Scientist: The target is a hemerythrin domain-containing protein from Nonomuraea spiralis: MRDLRTHCLTFCSALTTHHTGEDDTAFPVLAAEFPDLRPVLEELRRDHVQVAALMRSLETLLSDDSPPDRDVRTELDTLSALLESHFTYEEKRIATALDSLPPSTWTTPTFLNP

The starting minibinder is: SLKKMLMAHKLFRAYLKFIRPMAAASPEEEKAFNELKEVVREIDPGARVDNAEEMRKAFQKLSNALA

Backbone model:
């Protein structure tokens, strides 16, 4: 039940899929439709690079048969801190930018229309 | 969509909060599991999440649906 390795790998895979979808689809759509967001989207892409590096470090650590618990905790704490900062920034800046848009933009883009 | 992004972030935060105490063998794991269960059921009220393996599978399914 306490298969920390499996849970960590499951999380990293899901997060990679989420960020890849943003990088490949959602962010390009937002950048084309809302040019003022482009600097924010560039910063978010840089965060995704840092997150990916931390995930690779964690995955490498977990490939060891007996990784030190302290090292795994440190990696998870580091990843958690980066993700909290990243998610908070993303949510704040994207929501703020979308609130400033004219009403006509609310009926066209897929990202704005769930 | 914005709603999917917000829900995905909420799910990711809750799952990471659940797996961090596993590394520490911390008593906070049970509390974090229950908080994650609330998030999962907000997204999918019928989810079967009575143990850690069911939770992992639910997380995987829902994170893909929110991608």
């Amino acid at each position: 039940m306490r298969d920390l390795r499996t849970h960590c790998l499951t999380f990293c895979s899901a997060l990679t899929t989420h960020h890849t979808g943003e990088d490949d689809t959602a962010f390009p759509v937002l950048a084309a439709e809302f040019p003022d967001l482009r600097p924010v989207l560039e910063e978010l892409r840089r965060d995704h690079v840092q997150v990916a590096a931390l995930m690779r470090s964690l995955e490498t650590l977990l490939s060891d048969d007996s990784p030190p618990d302290r090292d795994v905790r440190t990696e998870l704490d580091t990843l958690s801190a980066l993700l909290e900062s990243h998610f908070t920034y993303e949510e704040k800046r994207i929501a703020t930018a979308l609130d400033s848009l004219p009403p006509s933009t609310w009926t066209t883009p897929t990202f704005l229309n769930p | 969509s914005l709603k999917k992004m917000l829900m995905a972030h909420k799910l990711f935060r809750a799952y990471l909060k659940f797996i961090r105490p596993m590394a520490a063998a911390s008593p906070e794991e049970e509390k974090a599991f229950n908080e994650l269960k609330e998030v999962v059921r907000e997204i999918d009220p019928g989810a079967r999440v009575d143990n850690a393996e069911e939770m992992r599978k639910a997380f995987q399914k829902l994170s893909n649906a929110l991608a």

Colleague: All structures and binding outcomes here are computed predictions, not measurements.

Scientist: In the binder's first helix, H9 hydrogen-bonds to target H18 and E91, and M22 touches target L4 and H7. Will the target be bound less tightly after H9→R/M22→F?

Colleague: Yes, far less tightly, the prediction says. No reliable pose emerges, so contacts cannot explain why.

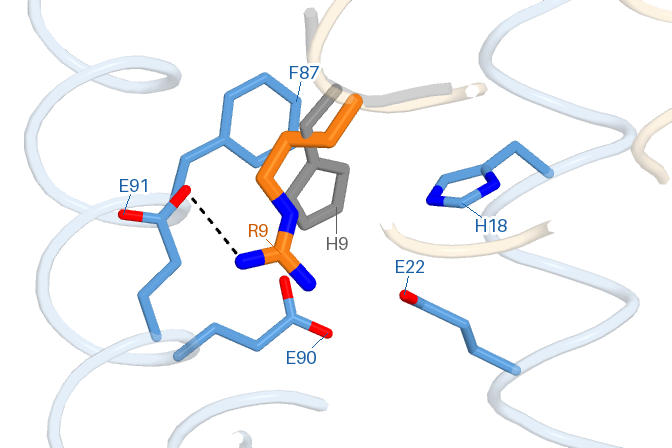
H9→R, with the old side chain gray, the new one orange, and target residues including H18 and E91 blue. These views use one predicted model apiece and draw its polar contacts as dashes; a bond that most other predictions lack is treated as absent in the text.

Scientist: Binder L6, F18 and A23 touch target E91, H7 and R73, respectively. Can you tell me whether L6→E/F18→M/A23→L improves or worsens binding?

Colleague: Neither; it looks neutral in the prediction, so the starting design stays. L23 adds target L4, D69 and V72, while E6 and M18 largely lose contact. Gains and losses may cancel.

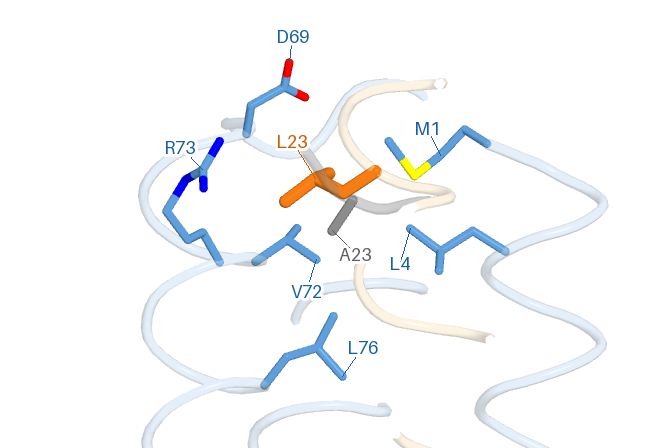
A23→L beside target L4, D69, V72 and R73.

Scientist: Binder F12 sits among target F11, A14, L15, H18 and F87, and F18 touches target H7. Does F12→L/F18→W favour binding or disfavour it?

Colleague: Favours it, as modelled, making this the best design so far. Both positions keep their partners, and binder H9 now also rests against target H18. Leucine may fit this largely hydrophobic pocket more comfortably, though tryptophan's broader ring could also contribute.

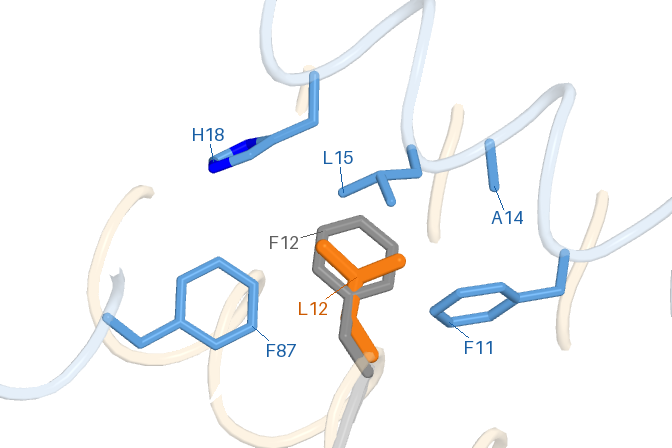
F12→L among target F11, A14, L15, H18 and F87.

Scientist: Binder L12 now occupies that pocket, and L6 touches target E91. Does L6→R/L12→I leave affinity intact?

Colleague: No, predicted affinity drops sharply. R6 finds no lasting partner despite the nearby glutamate, and I12 loses target A14. Isoleucine branches closer to the backbone, which may suit the pocket poorly.

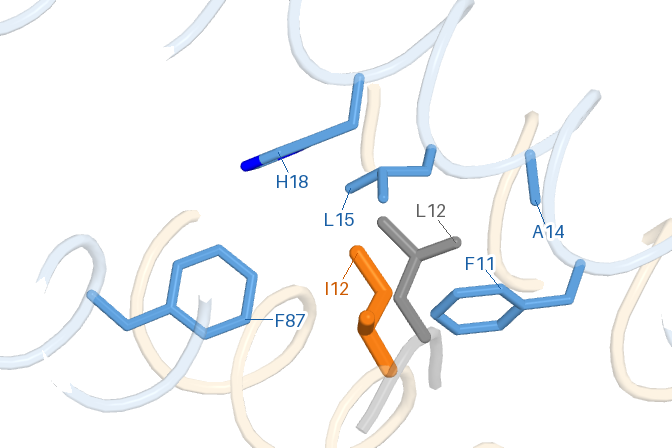
L12→I among target F11, A14 and F87.

Scientist: Binder L6 touches target E91, I19 meets target H7, C8 and F11, and E29, in the second helix, salt-bridges to target R2. Will binding be less tight after L6→I/I19→L/E29→W?

Colleague: No, it is predicted to be tighter, and all three changes carry forward. I6 and L19 keep the same partners, while W29 loses steady contact. Binder R13 gains a hydrogen bond to target T88, and L2 and L16 reach target A95 and L79, so the first helix may sit better.

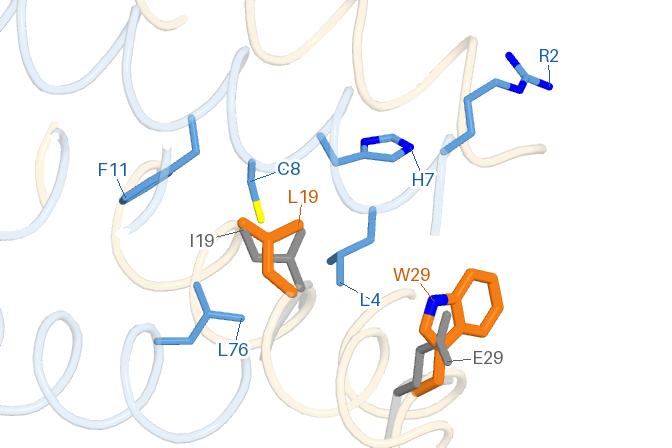
I19→L/E29→W with target R2, H7, C8 and F11.

Scientist: Binder Y15 hydrogen-bonds to target H7, and F59, in the third helix, covers target T10, F11 and A14. Does Y15→N/F59→E improve or worsen binding?

Colleague: It greatly worsens predicted binding. N15 touches only target F11, and E59 has no stable contact. Losing both rings probably leaves hydrophobic surface uncovered.

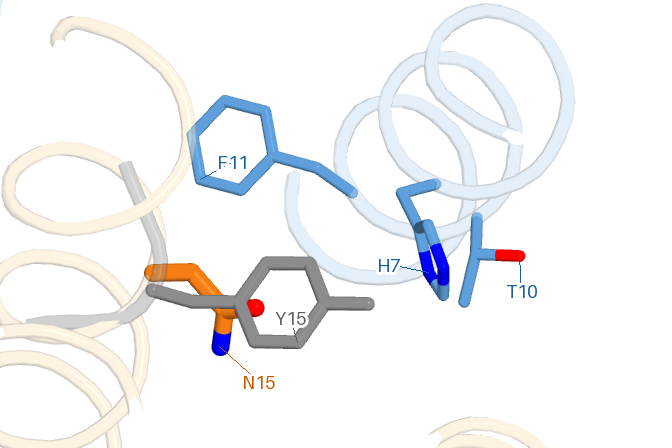
Y15→N beside target H7, T10 and F11.

Scientist: Binder A23 now touches target L4, and R56 lies along target T6, H7 and T10. Does A23→Y/R56→I favour binding or disfavour it?

Colleague: The prediction strongly disfavours it. Y23 hydrogen-bonds to the backbone of target L4, but I56 retains only target H7. Isoleucine may be too short here, or tyrosine too bulky.

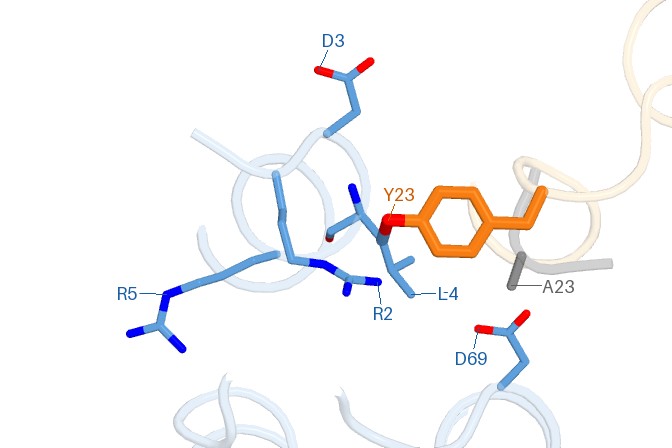
A23→Y near target L4 and D69, with the old binder laid onto the new pose.

Scientist: Binder L12 fills the pocket, W18 touches target H7, and A23 touches target L4. Does L12→F/W18→F/A23→Y leave affinity intact?

Colleague: No, computed affinity drops. Both phenylalanines keep the same partners and Y23 adds target M1 and R73, but binder R20 loses its hydrogen bond to target S80. Extra bulk at 12 or 23 may shift the helix.

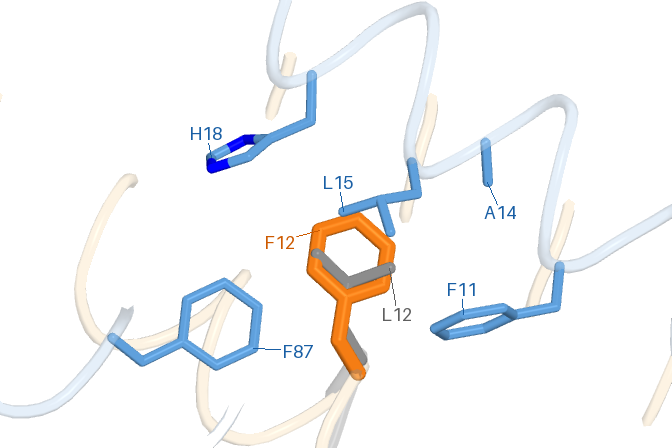
L12→F among target F11, L15 and F87.

Scientist: Binder I6 touches target E91, and M22 touches target L4 and H7. Will the target be bound less tightly after I6→L/M22→I?

Colleague: No, more tightly, by prediction, and this becomes the best design so far. L6 keeps target E91, I22 retains only target L4, and binder A23 regains target R73. The contacts offer no clear explanation.

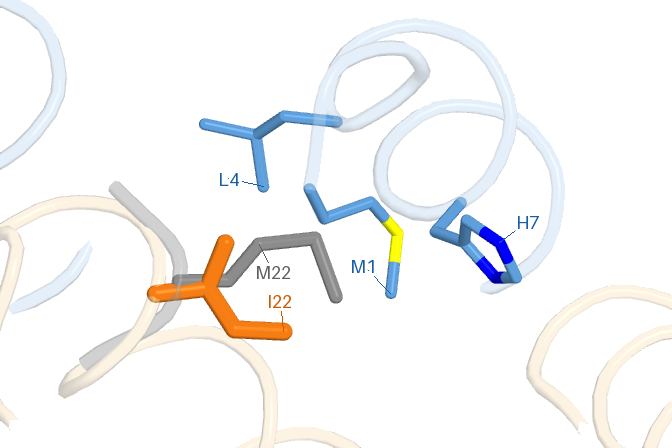
M22→I beside target M1, L4 and H7.

Scientist: Binder A8 grazes target H18, Y15 hydrogen-bonds to target H7, and I22 touches target L4. Can you tell me whether A8→R/Y15→F/I22→L improves or worsens binding?

Colleague: Worsens it, as modelled. R8 hydrogen-bonds to target H18, but F15 lacks the hydroxyl that bonded to target H7, and L22 switches to target D69, V72 and R73. The lost bond or the switch could outweigh the gain.

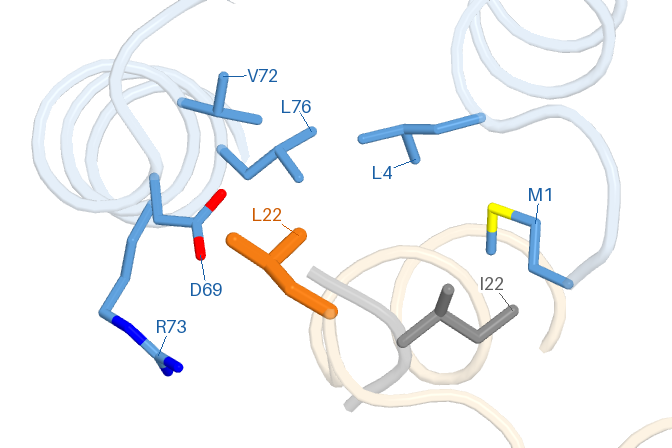
I22→L near target L4, D69, V72 and R73.

Scientist: Binder H9 bridges target H18 and E91, while N64 only brushes target T17. Does H9→A/N64→T favour binding or disfavour it?

Colleague: Disfavours it, in the prediction. A9 touches only target F87, T64 has no steady partner, and binder M5 loses target E90, E91 and I94. Histidine's hydrogen bonds probably help anchor this end of the helix.

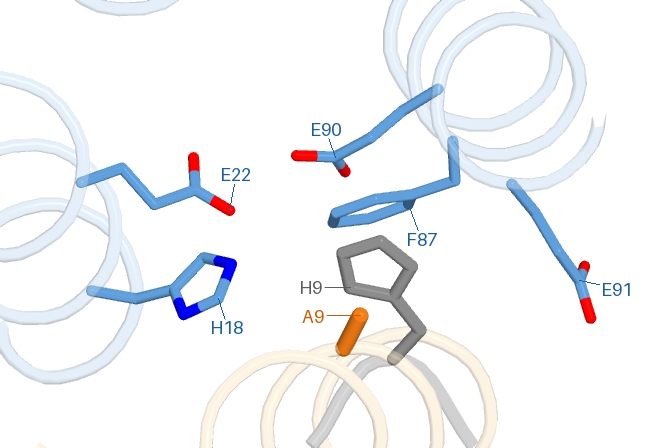
H9→A among target H18, F87, E90 and E91.

Scientist: Binder A8 grazes target H18, and A24 rests against target R73. Does A8→E/A24→G leave affinity intact?

Colleague: No, predicted affinity falls steeply. E8 hydrogen-bonds to target H18, but G24 loses contact. Flexible glycine may destabilise the helix, though glutamate could share the blame.

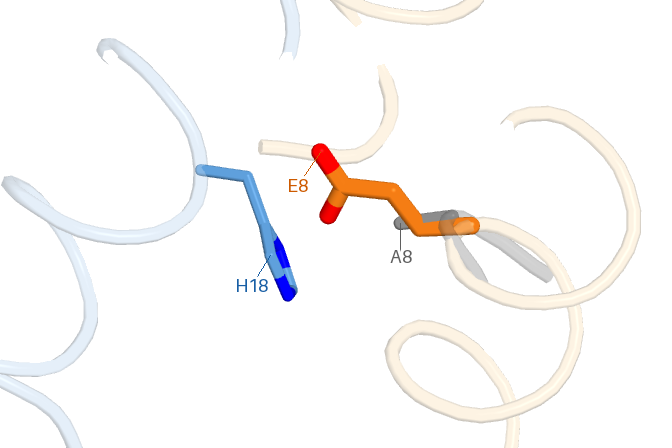
A8→E beside target H18.

Scientist: Binder L6 touches target E91, and R56 spans target T6, H7 and T10. Will the target be bound less tightly after L6→I/R56→M?

Colleague: No, about equally tightly, as computed, so the best design so far stays. Both replacements keep those partners, suggesting that reach matters more than charge at 56.

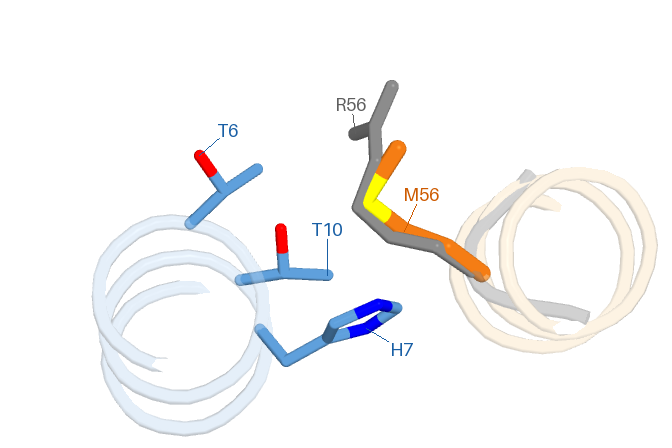
R56→M along target T6, H7 and T10.

Scientist: Binder L16 touches target F11 and S80, L19 meets target H7 and C8, and terminal A67 skims target T17. Does L16→M/L19→E/A67→H improve or worsen binding?

Colleague: It makes predicted binding much worse. M16 keeps its partners and H67 hydrogen-bonds to target H18, but E19 retains only target C8. Putting a charge in that largely nonpolar site is probably costly.

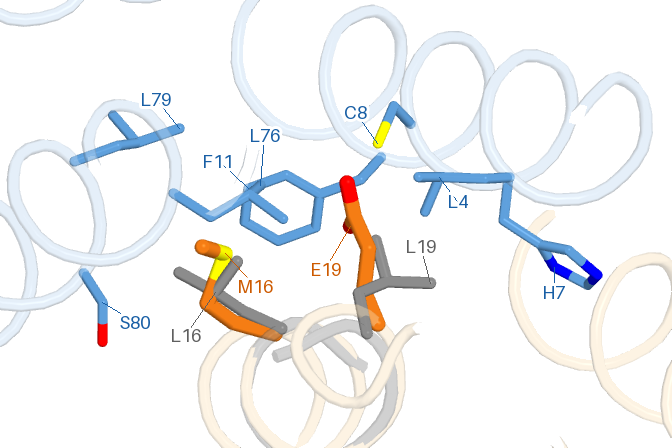
L16→M/L19→E near target H7, C8, F11 and S80.

Scientist: Binder L12 sits in its pocket, and L19 against target H7 and C8. Does L12→F/L19→F favour binding or disfavour it?

Colleague: Strongly disfavours it, as modelled. F12 keeps the pocket contacts and F19 adds target L4, F11 and L76, yet binder M5, H9 and A23 each lose packing. The larger rings may prop the helix away from the target.

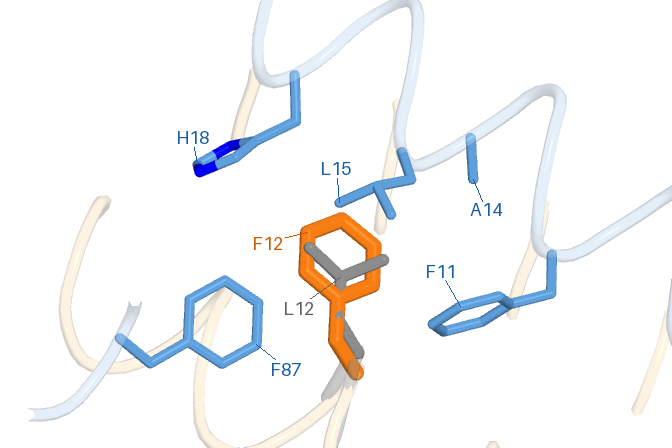
L12→F among target A14, H18 and F87.

Scientist: Binder L6 and W18 touch target E91 and H7, and Q60 scarcely reaches target T10. Does L6→Q/W18→E/Q60→H leave affinity intact?

Colleague: No, expected affinity drops greatly. Replacing hydrophobic side chains with polar ones may hurt, but the pose is too uncertain to interpret.

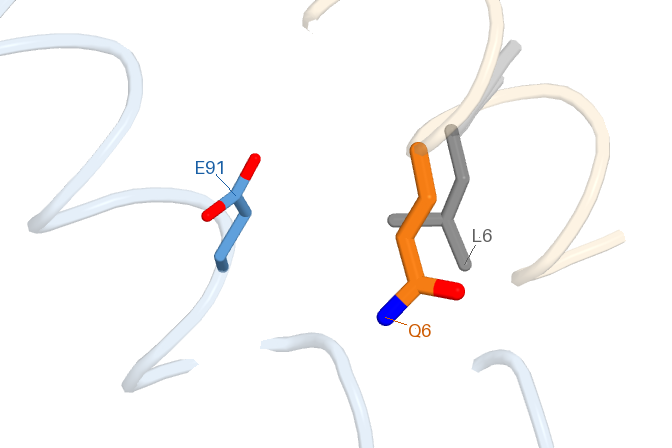
L6→Q beside target E91.

Scientist: Binder A8 grazes target H18, H9 bonds to target H18 and E91, and L12 fills the pocket. Will binding be less tight after A8→T/H9→I/L12→F?

Colleague: Yes, it is predicted to be weaker. T8 touches target H18 and F12 keeps the pocket contacts. I9 lies against target F87, E90 and E91 but cannot replace histidine's hydrogen bonds, a plausible cost alongside the bulkier F12.

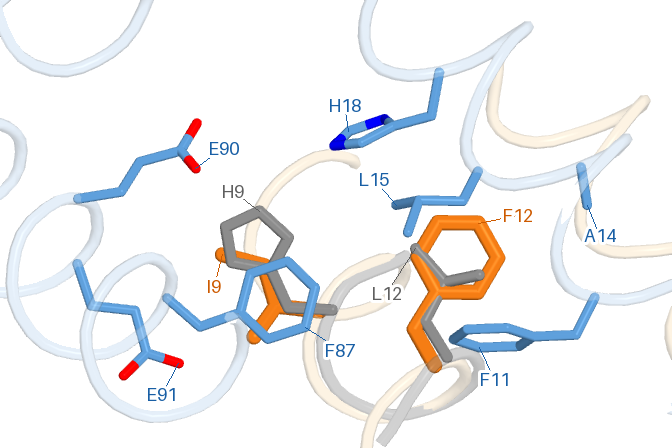
H9→I/L12→F near target F11, H18, F87 and E91.

Scientist: Binder S1 touches target P114, and L6 touches target E91. Does S1→V/L6→G improve or worsen binding?

Colleague: Worsens it, according to the prediction. V1 only brushes target W106, G6 loses contact, and binder L2 leaves target L98. Glycine may loosen the start of the helix.

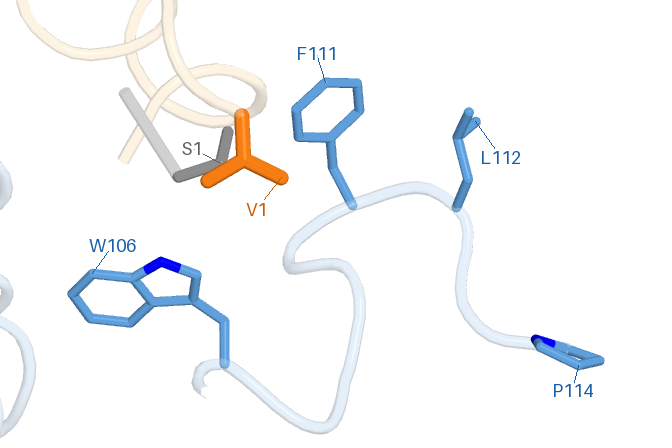
S1→V near target W106 and P114.

Scientist: Binder L19 meets target H7 and C8, and A52, in the third helix, skims target H7. Does L19→Q/A52→E favour binding or disfavour it?

Colleague: Disfavours it, as computed. Q19 loses target C8, while E52 hydrogen-bonds to target H7 but approaches target D3. Lost hydrophobic packing and repulsion between the acids could both contribute.

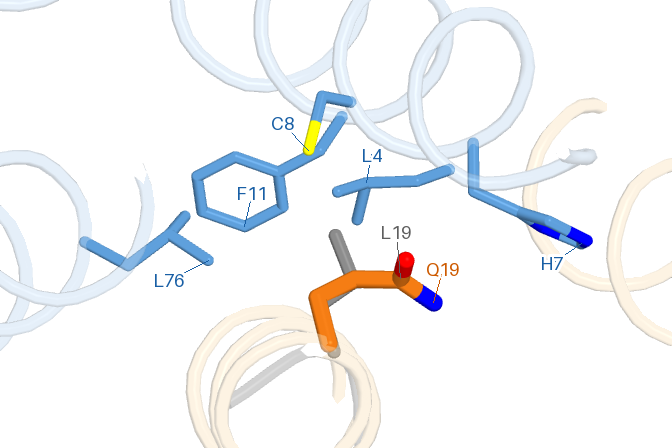
L19→Q near target H7, C8 and F11.

Scientist: Which design is best overall?

Colleague: The one carrying F12→L/F18→W/I19→L/M22→I/E29→W, predicted to bind far better than the start, with a confidently modelled interface: SLKKMLMAHKLLRAYLKWLRPIAAASPEWEKAFNELKEVVREIDPGARVDNAEEMRKAFQKLSNALA

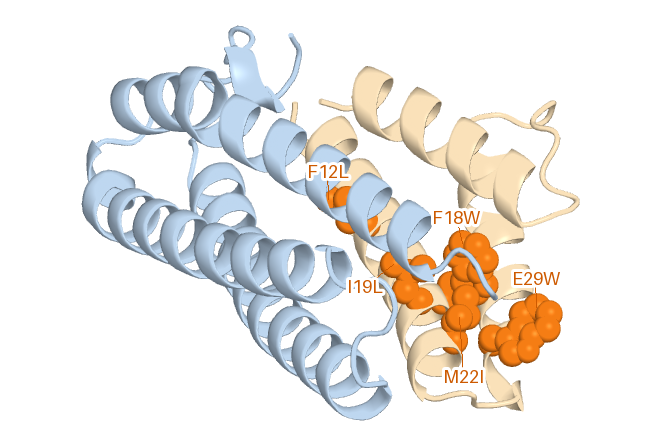
The final complex, with the target pale blue, the binder pale orange, and side chains that differ from the start as orange spheres.

Scientist: What does this target want from a binder?

Colleague: The predictions favour a closely fitting first helix, although changes come in groups, so individual preferences are inferred. They favour leucine at binder position 12, between target F11 and F87, and at 19, against target H7 and C8. Beside these, binder W18 covers target H7 and I22 covers target L4.

They also favour keeping the polar anchors: binder H9 bonded to target H18 and E91, and binder Y15 to target H7. The salt bridges from binder R13 to target E84 and E91, and from R20 to target D77, are present, though neither arginine is varied. On the third helix, aromatic F59 and a long side chain at 56 appear useful.

The predictions disfavour designs with phenylalanine or isoleucine at 12, polar or aromatic residues at 19, tyrosine at 23, or glycine in the first helix. Extra contacts at the edges do not appear to make up for disturbing the central fit.